Designing a nanobody against a VapC family toxin

An arginine stands out at this binding site, a long, positively charged side chain on a helix that also carries a glutamate, a phenylalanine and an isoleucine. The target is a VapC family toxin of a type II toxin-antitoxin system from the PVC group, and the binder is a nanobody (VHH). All structures and changes in binding here are predictions, not measurements.

Target sequence: MILIDSTKYITWMRQGRNPVALLVPSLTTGELLTCGIVRIEVLRGVIKPKAKAELTRFFDIIPEIPLTSVLLREAAELAWTLDRQGQVLPLSDLIIATCAKRAGATVITEDLHFRQIPGLKLRADL

Starting nanobody: QVQLAESGGGLVQPGGSLRLSCSASGGTGIVIAMGWYRQAPGKQRELVASILIFMPEYTNYADSVKGRFTISRDNVEKRVYLEMNNLKPEDTAVYYCNAGYTIGQYWGQGTQVTVSS

Predicted starting complex, target first:
Amino acid sequence: MILIDSTKYITWMRQGRNPVALLVPSLTTGELLTCGIVRIEVLRGVIKPKAKAELTRFFDIIPEIPLTSVLLREAAELAWTLDRQGQVLPLSDLIIATCAKRAGATVITEDLHFRQIPGLKLRADL
Amino acid sequence: QVQLAESGGGLVQPGGSLRLSCSASGGTGIVIAMGWYRQAPGKQRELVASILIFMPEYTNYADSVKGRFTISRDNVEKRVYLEMNNLKPEDTAVYYCNAGYTIGQYWGQGTQVTVSS
């Protein structure tokens, strides 16, 4: 199972690559997950209406890890613990990481903040 | 329980054509993708082609079949087709329909395709 962080989507789009086409194989094999934070961060940055419409359709079919009260409590405990260690991370990274840990998923990301989260599986590329 | 019904295999000469069909029925959940895998004797099962059911403009093909095989979806039914053209002896295998649901993957019984002169 893999969870693609927003930074990968943004990097692919900046490179002129289509994230939907790149991720179809992972979706087809049942390996791809997402969470609502990634959906929001990616879609808010898409300027062209056709690209936004295509990505919206794609996010609508990816199995999504729900942002439940229990999950958010776990993210709050993670944030509190890391803060006491002097490691203040973005809220989005904490939630994405908590989603991935609950699903046993590897986070695909270029964001180095994730390296500070204990027990998180990380990979730079598909 | 999800059931996959496959048809269309057989014996054909090199350069010939075949059309495989697969339909999905039963079960709960949403079908995300359907496609075809193949397995020749002594080899691992490999992807041949796949299509996203709700975004059918997105297809995936093995390099060895690009330009010769075409996967498509029936707009009315949960059915996919594999049009296989310019068949080669190396295409000889058992072809398995695959359906990916939100909660798992399901496989057909397999249909034999034999390309021989």

Numbering runs sequentially along each chain, not by an antibody scheme. At the start, the binder's CDR2 loop meets that arginine, target Arg57, and a second helical stretch around target Val24. CDR1 lies against target Leu27, Thr28 and Pro63, and CDR3 reaches Thr28 and Thr29. Each trial mutates the baseline, meaning the best design so far, and is compared with it.

Trial 1. The predicted outcome of L52F is a large loss of binding. Binder Leu52, in CDR2, rests against target Val24 and Leu27, whereas the phenylalanine variant cannot be placed with confidence. The ring is also hydrophobic, but may be too bulky for this space. Leu52 stays.

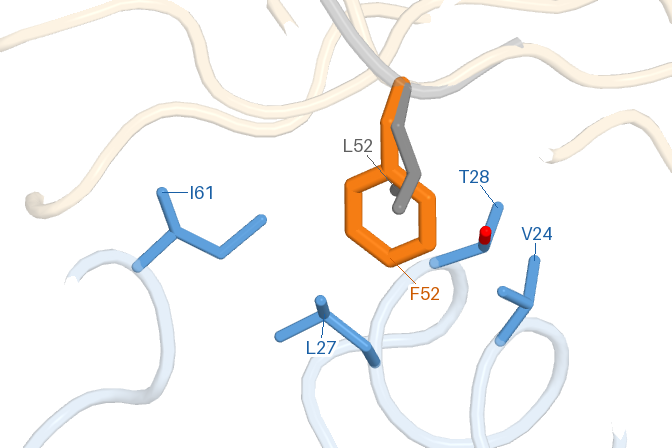
L52F overlaid on the baseline pose, with the old side chain gray, the new one orange, and target Val24, Leu27, Thr28 and Ile61 blue. Each close-up shows one of several predicted models, with close polar atoms joined by dashes; the discussion ignores those that don't recur across predictions.

Trial 2. Y58K is annotated as strongly affinity-reducing in the prediction. Binder Tyr58, in CDR2, hydrogen-bonds to target Asn18 and Glu54 and covers Val20, Ala21 and Val24. With lysine, no reliable pose emerges. A positive charge might seem to suit Glu54, but probably fits poorly among the nonpolar neighbours. The baseline is unchanged.

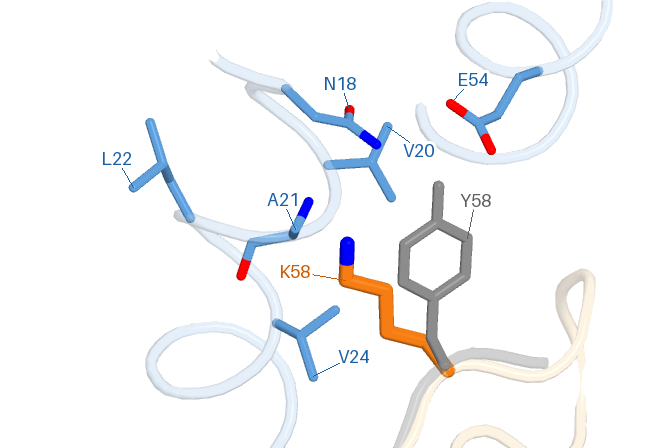
Y58K overlaid on the baseline pose, near target Asn18, Val20, Ala21, Val24 and Glu54.

Trial 3. If the binder is given E57G, it is expected to bind far worse. Binder Glu57, in CDR2, forms a salt bridge with target Arg57, though it also sits near the like-charged target Glu54. Glycine leaves the pose uncertain, perhaps because this design depends on the bridge or on a stiffer loop. The mutation is set aside.

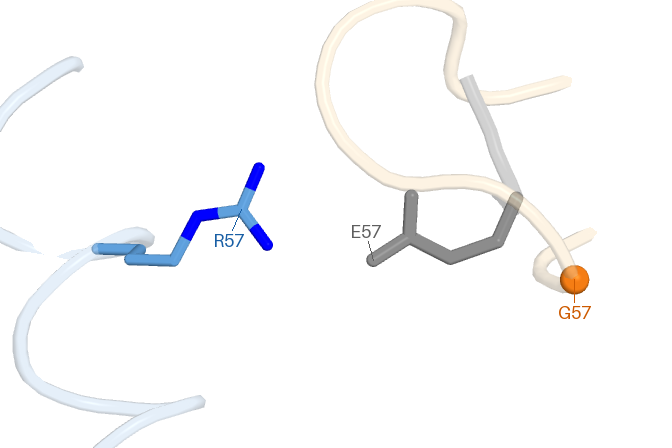
E57G beside target Arg57.

Trial 4. The computed outcome of M55Q is a large loss of binding. Binder Met55, in CDR2, nestles against target Arg57, Phe58 and Ile61, while the glutamine variant has no dependable placement. The two side chains are similar in length, which suggests that a polar amide is unwelcome on this largely oily patch. Met55 is retained.

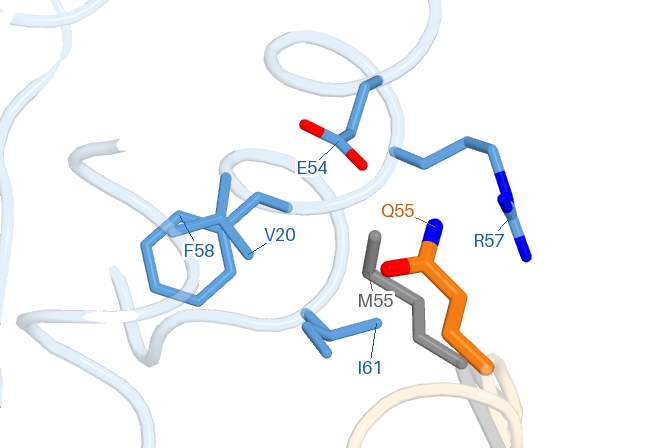
M55Q overlaid on the baseline pose, near target Arg57, Phe58 and Ile61.

Trial 5. The prediction marks T102G as strongly affinity-enhancing. Binder Thr102, in CDR3, has no steady contact, and glycine only grazes target Gly30, Glu31 and Pro63, but the whole pose shifts. Binder Ala33 now meets target Leu27, and the framework joins in, with Tyr37 hydrogen-bonding to target Thr28 and Leu47 lying against target Pro25. Binder Met55 lets go of target Ile61, and Tyr58 of target Asn18 and Ala21. Glycine may allow a loop shape that seats the nanobody better. This becomes the baseline.

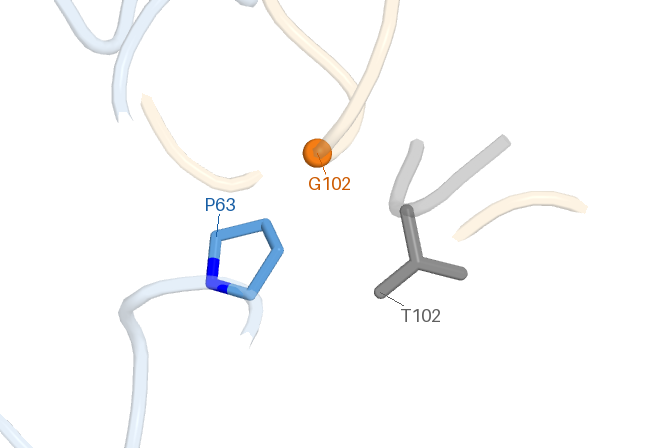
T102G beside target Pro63.

Trial 6. Given M55V, the binder is predicted to bind far worse. Binder Met55 still leans on target Arg57 and Phe58, and valine yields no trustworthy pose. Valine is nonpolar but short and branched, so, taken with the glutamine result, this position seems to need both reach and hydrophobicity. Methionine stays.

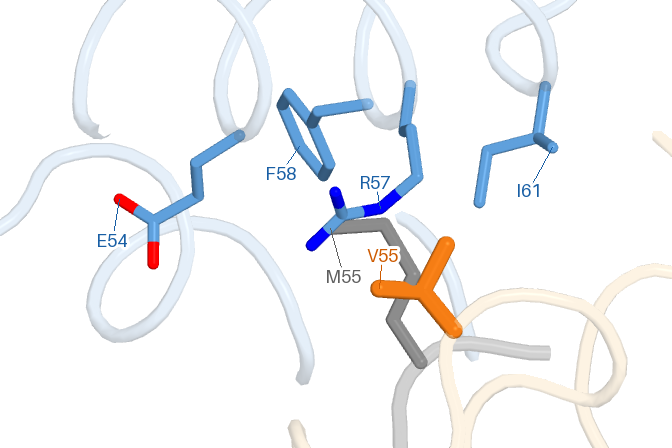
M55V with target Glu54, Arg57, Phe58 and Ile61.

Trial 7. The modelled outcome of T59S is a loss of binding. Binder Thr59, in CDR2, brushes target Ala21, and serine makes no lasting contact. The recently gained contacts of binder Ala33, Tyr37 and Leu47 disappear while some starting ones return. Threonine's methyl group may help hold the loop in shape, and it is kept.

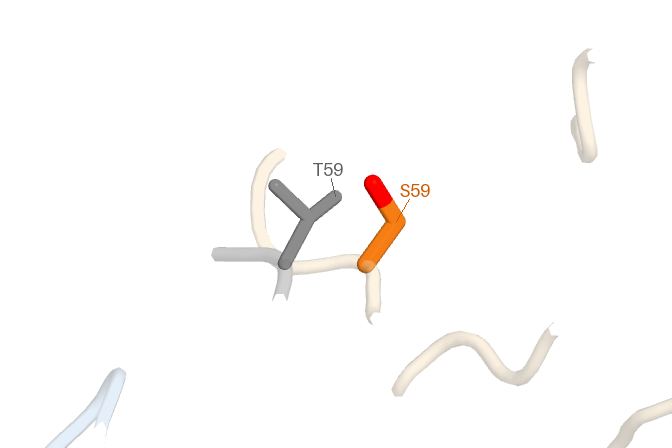
T59S, with no target residue close enough to draw.

Trial 8. Y58Q is annotated as affinity-neutral in the prediction. Binder Tyr58 lies against target Val20 and Glu54 and hydrogen-bonds to the latter. Glutamine preserves that bond and the Val20 contact and adds a bond to target Asn18. An uncharged hydrogen-bonding side chain can apparently stand in for the ring, but the baseline keeps tyrosine.

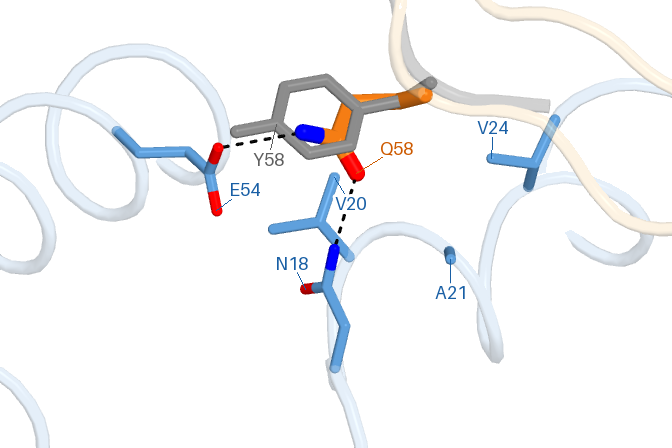
Y58Q with target Asn18, Val20, Ala21, Val24 and Glu54.

Trial 9. If the binder carries N98D, it is expected to bind far worse. Binder Asn98, in CDR3, sits against target Thr28 and hydrogen-bonds to its backbone. Aspartate hardly reaches Thr28, and binder Tyr37 and Asn60 also lose their hydrogen bonds to the target. A plausible cause is that a charged acceptor replaces a neutral donor beside a backbone carbonyl. Asn98 stays.

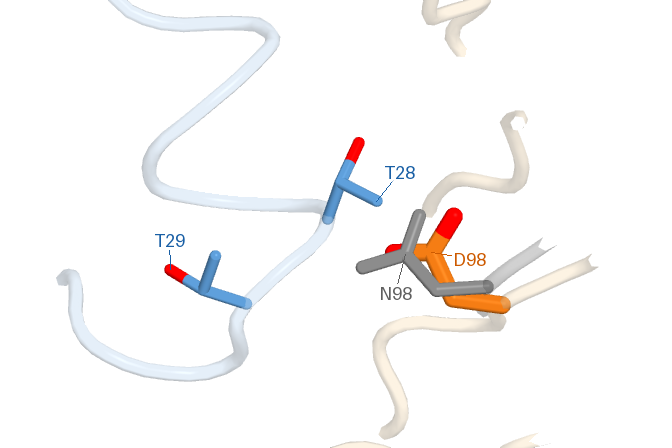
N98D with target Thr28 and Thr29.

Trial 10. The predicted outcome of F54K is a gain in binding. In the baseline, binder Phe54 of CDR2 only skims target Arg57. Lys54 hydrogen-bonds to it through the backbone, while binder Gly104 loses a backbone bond to target Gly30. Lysine cannot form a salt bridge with arginine, so the benefit may come from how the loop sits. The mutation is carried forward.

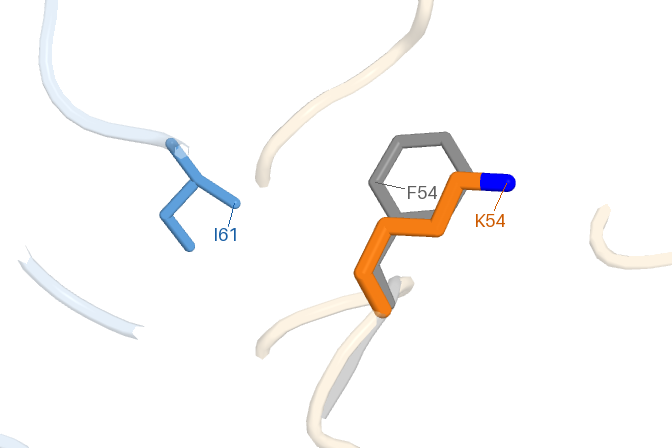
F54K beside target Ile61.

Trial 11. The calculation labels I103L affinity-neutral. Binder Ile103, in CDR3, touches target Met1, and leucine extends this to Leu33 and Pro63. Either hydrophobic shape seems acceptable, and added contacts need not improve predicted binding. The baseline keeps isoleucine.

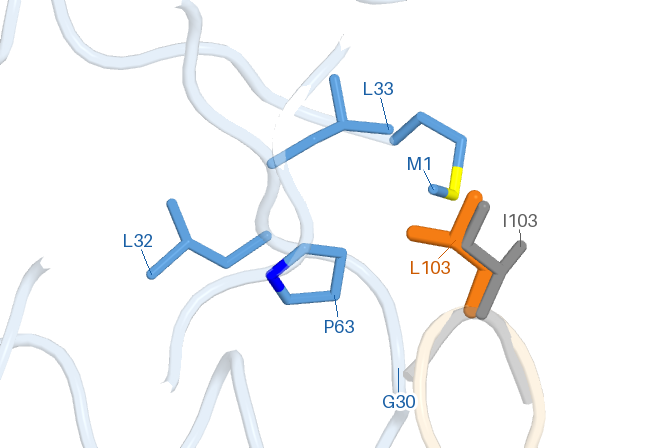
I103L with target Met1, Leu33 and Pro63.

Trial 12. With Y58R, the binder is predicted to bind far worse. Binder Tyr58 contacts target Asn18, Val20 and Glu54, still hydrogen-bonding to the last, whereas the arginine variant cannot be positioned reliably. Lysine and arginine both fare badly where glutamine is tolerated, which suggests that this spot disfavors long, positively charged side chains. Tyrosine remains.

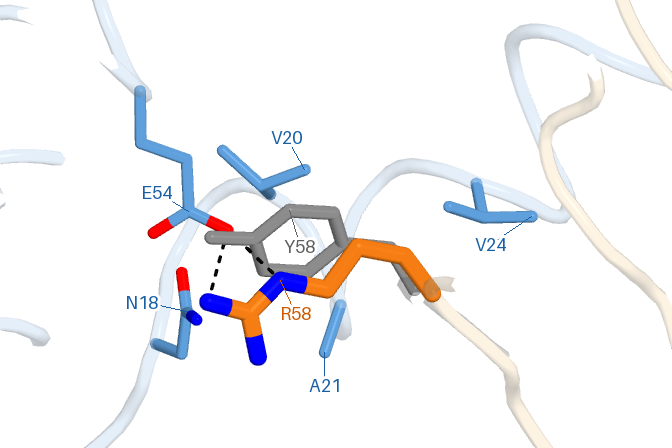
Y58R with target Asn18, Val20, Ala21, Val24 and Glu54.

Trial 13. The computed outcome of K54Y is a loss of binding. The backbone bond from binder Lys54 to target Arg57 gives way to a glancing contact, and binder Gly104 regains its bond to target Gly30. This mirrors trial 10 and suggests that aromatic rings suit the position less well than lysine, which stays.

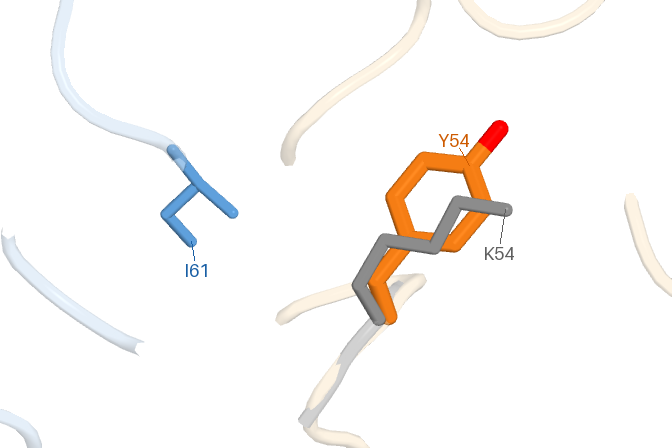
K54Y beside target Ile61.

Trial 14. G100L is annotated as affinity-neutral in the model. Binder Gly100, in CDR3, shares a backbone-to-backbone hydrogen bond with target Thr28, while leucine rests on target Gly30 instead. Binder Ala33, Tyr37 and Leu47 lose contacts, but Ser50 and Leu52 settle against target Thr28 and Met55 against target Ile61, which may compensate. Glycine is retained.

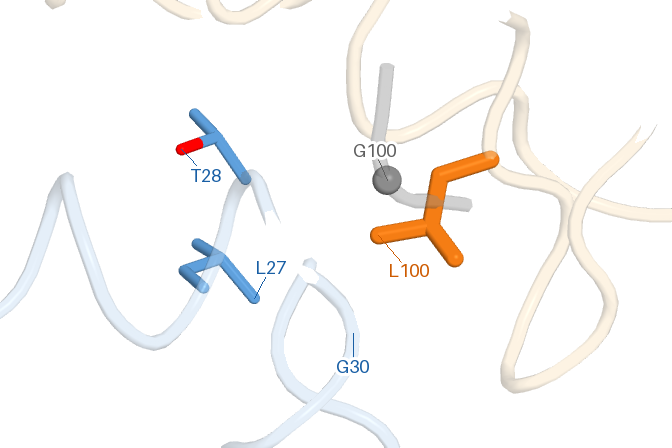
G100L with target Leu27, Thr28 and Gly30.

Trial 15. If the binder is given N98S, it is expected to bind about as well as before. Serine gives up the hold of binder Asn98 on target Thr28, and binder Ala33, Tyr37 and Leu47 lose contacts, but binder Ser50 picks up a hydrogen bond to Thr28. The asparagine's bond thus seems replaceable, pointing to charge as aspartate's problem. The baseline is unchanged.

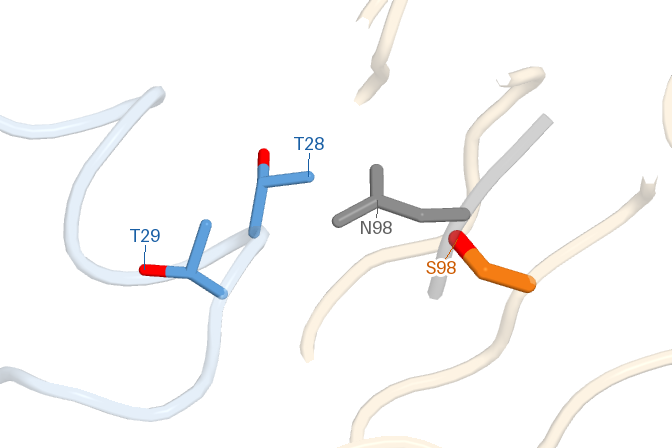
N98S with target Thr28 and Thr29.

Trial 16. The predicted outcome of I51H is a large loss of binding. Binder Ile51, in CDR2, only brushes target Val24, and histidine has no stable contact. Binder Ala33, Tyr37 and Leu47 lose contacts again, but that also happens in neutral trials, so the contacts do not explain the drop. Isoleucine may support the loop from within, and it stays.

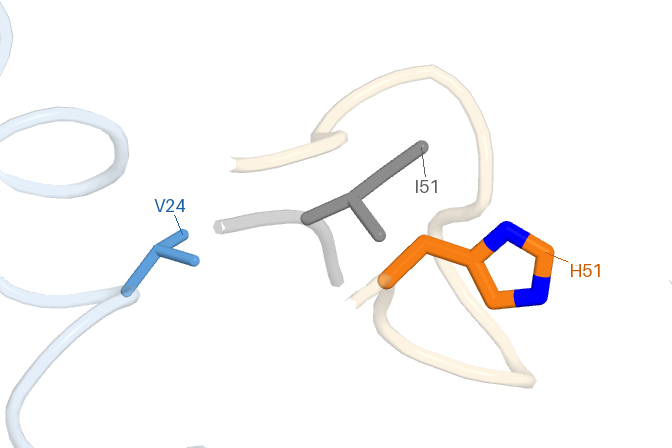
I51H beside target Val24.

Trial 17. On the present baseline, the prediction marks E57G as affinity-enhancing. Binder Glu57 surrenders its salt bridge to target Arg57, and glycine makes no steady contact. Binder Met55 regains target Ile61, while Leu52 leaves target Leu27 and Phe58. The same mutation does badly in trial 3, before T102G and F54K, so the surrounding design matters. Perhaps flexibility helps CDR2 settle once the pose has shifted. This becomes the baseline.

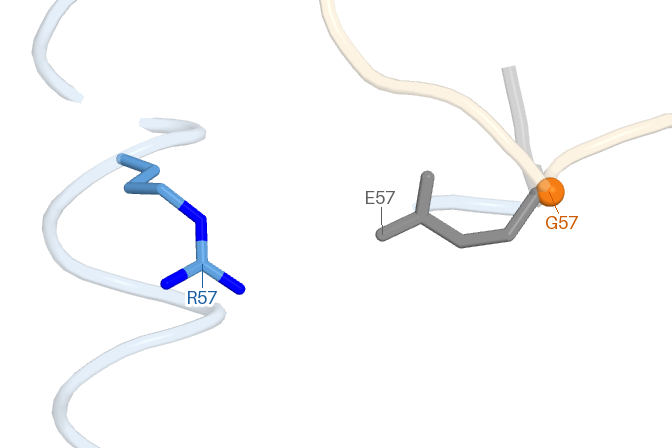
E57G with target Arg57.

Trial 18. Given S50M, the binder is predicted to bind worse. Binder Ser50, in CDR2, lightly touches target Val24, Pro25 and Thr28. Methionine presses against Thr28, and binder Ile32 and Leu52 gain contacts while Ala33, Tyr37 and Leu47 lose some. The longer side chain may crowd this part of the interface. Serine is kept.

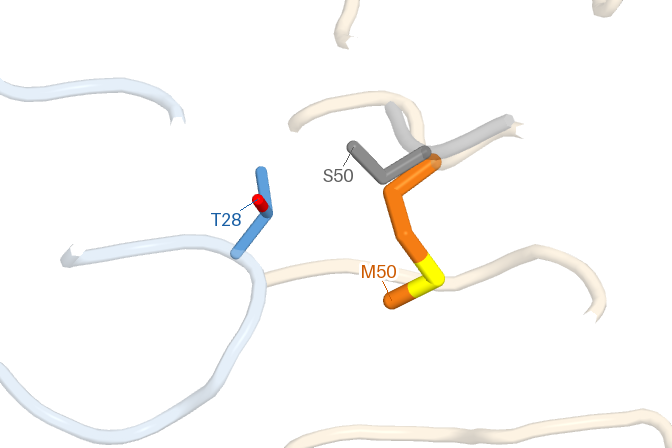
S50M beside target Thr28, with the baseline binder overlaid on the variant's pose.

The best design overall is that of trial 17, T102G+F54K+E57G, which has a confidently modelled interface and is predicted to bind far better than the start.

Final nanobody: QVQLAESGGGLVQPGGSLRLSCSASGGTGIVIAMGWYRQAPGKQRELVASILIKMPGYTNYADSVKGRFTISRDNVEKRVYLEMNNLKPEDTAVYYCNAGYGIGQYWGQGTQVTVSS

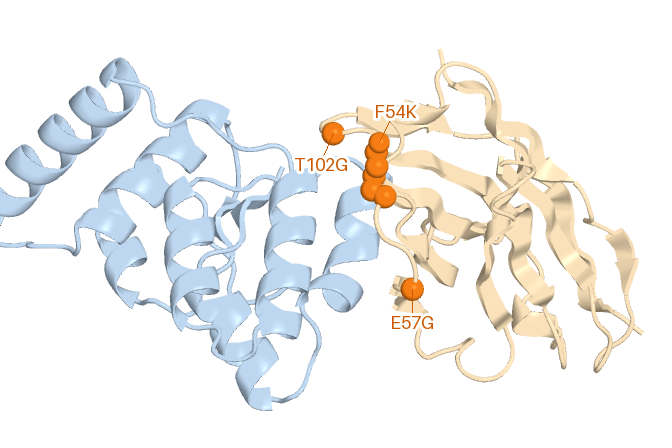
The whole final complex, with the target pale blue, the binder pale orange and the mutated positions as orange spheres.

Against this target, the predictions favor well-fitted nonpolar side chains in CDR2: leucine at binder position 52 against target Val24 and Ile61, and methionine at 55 against target Arg57, Phe58 and Ile61. Binder position 58 does best with an uncharged hydrogen-bond partner for target Glu54, either tyrosine or glutamine. At 54, lysine, which ends up against target Ile61, is preferred to an aromatic ring.

The other focus is target Thr28, which hydrogen-bonds with binder Tyr37, Asn98 and the backbone of Gly100, although other arrangements around it do about as well. Nearby, binder Ile32 and Ala33 cover target Leu27, Leu47 meets target Pro25, and isoleucine or leucine at 103 meets target Met1. The predictions also favor glycine at binder position 102, and at 57 once the other two mutations are present.

The changes to avoid in the binder, by these predictions, are added bulk at 50 or 52, a polar or short side chain at 55, positive charge at 58 and negative charge at 98. Binder Ile51 and Thr59 are also worth keeping, even though they scarcely touch the target.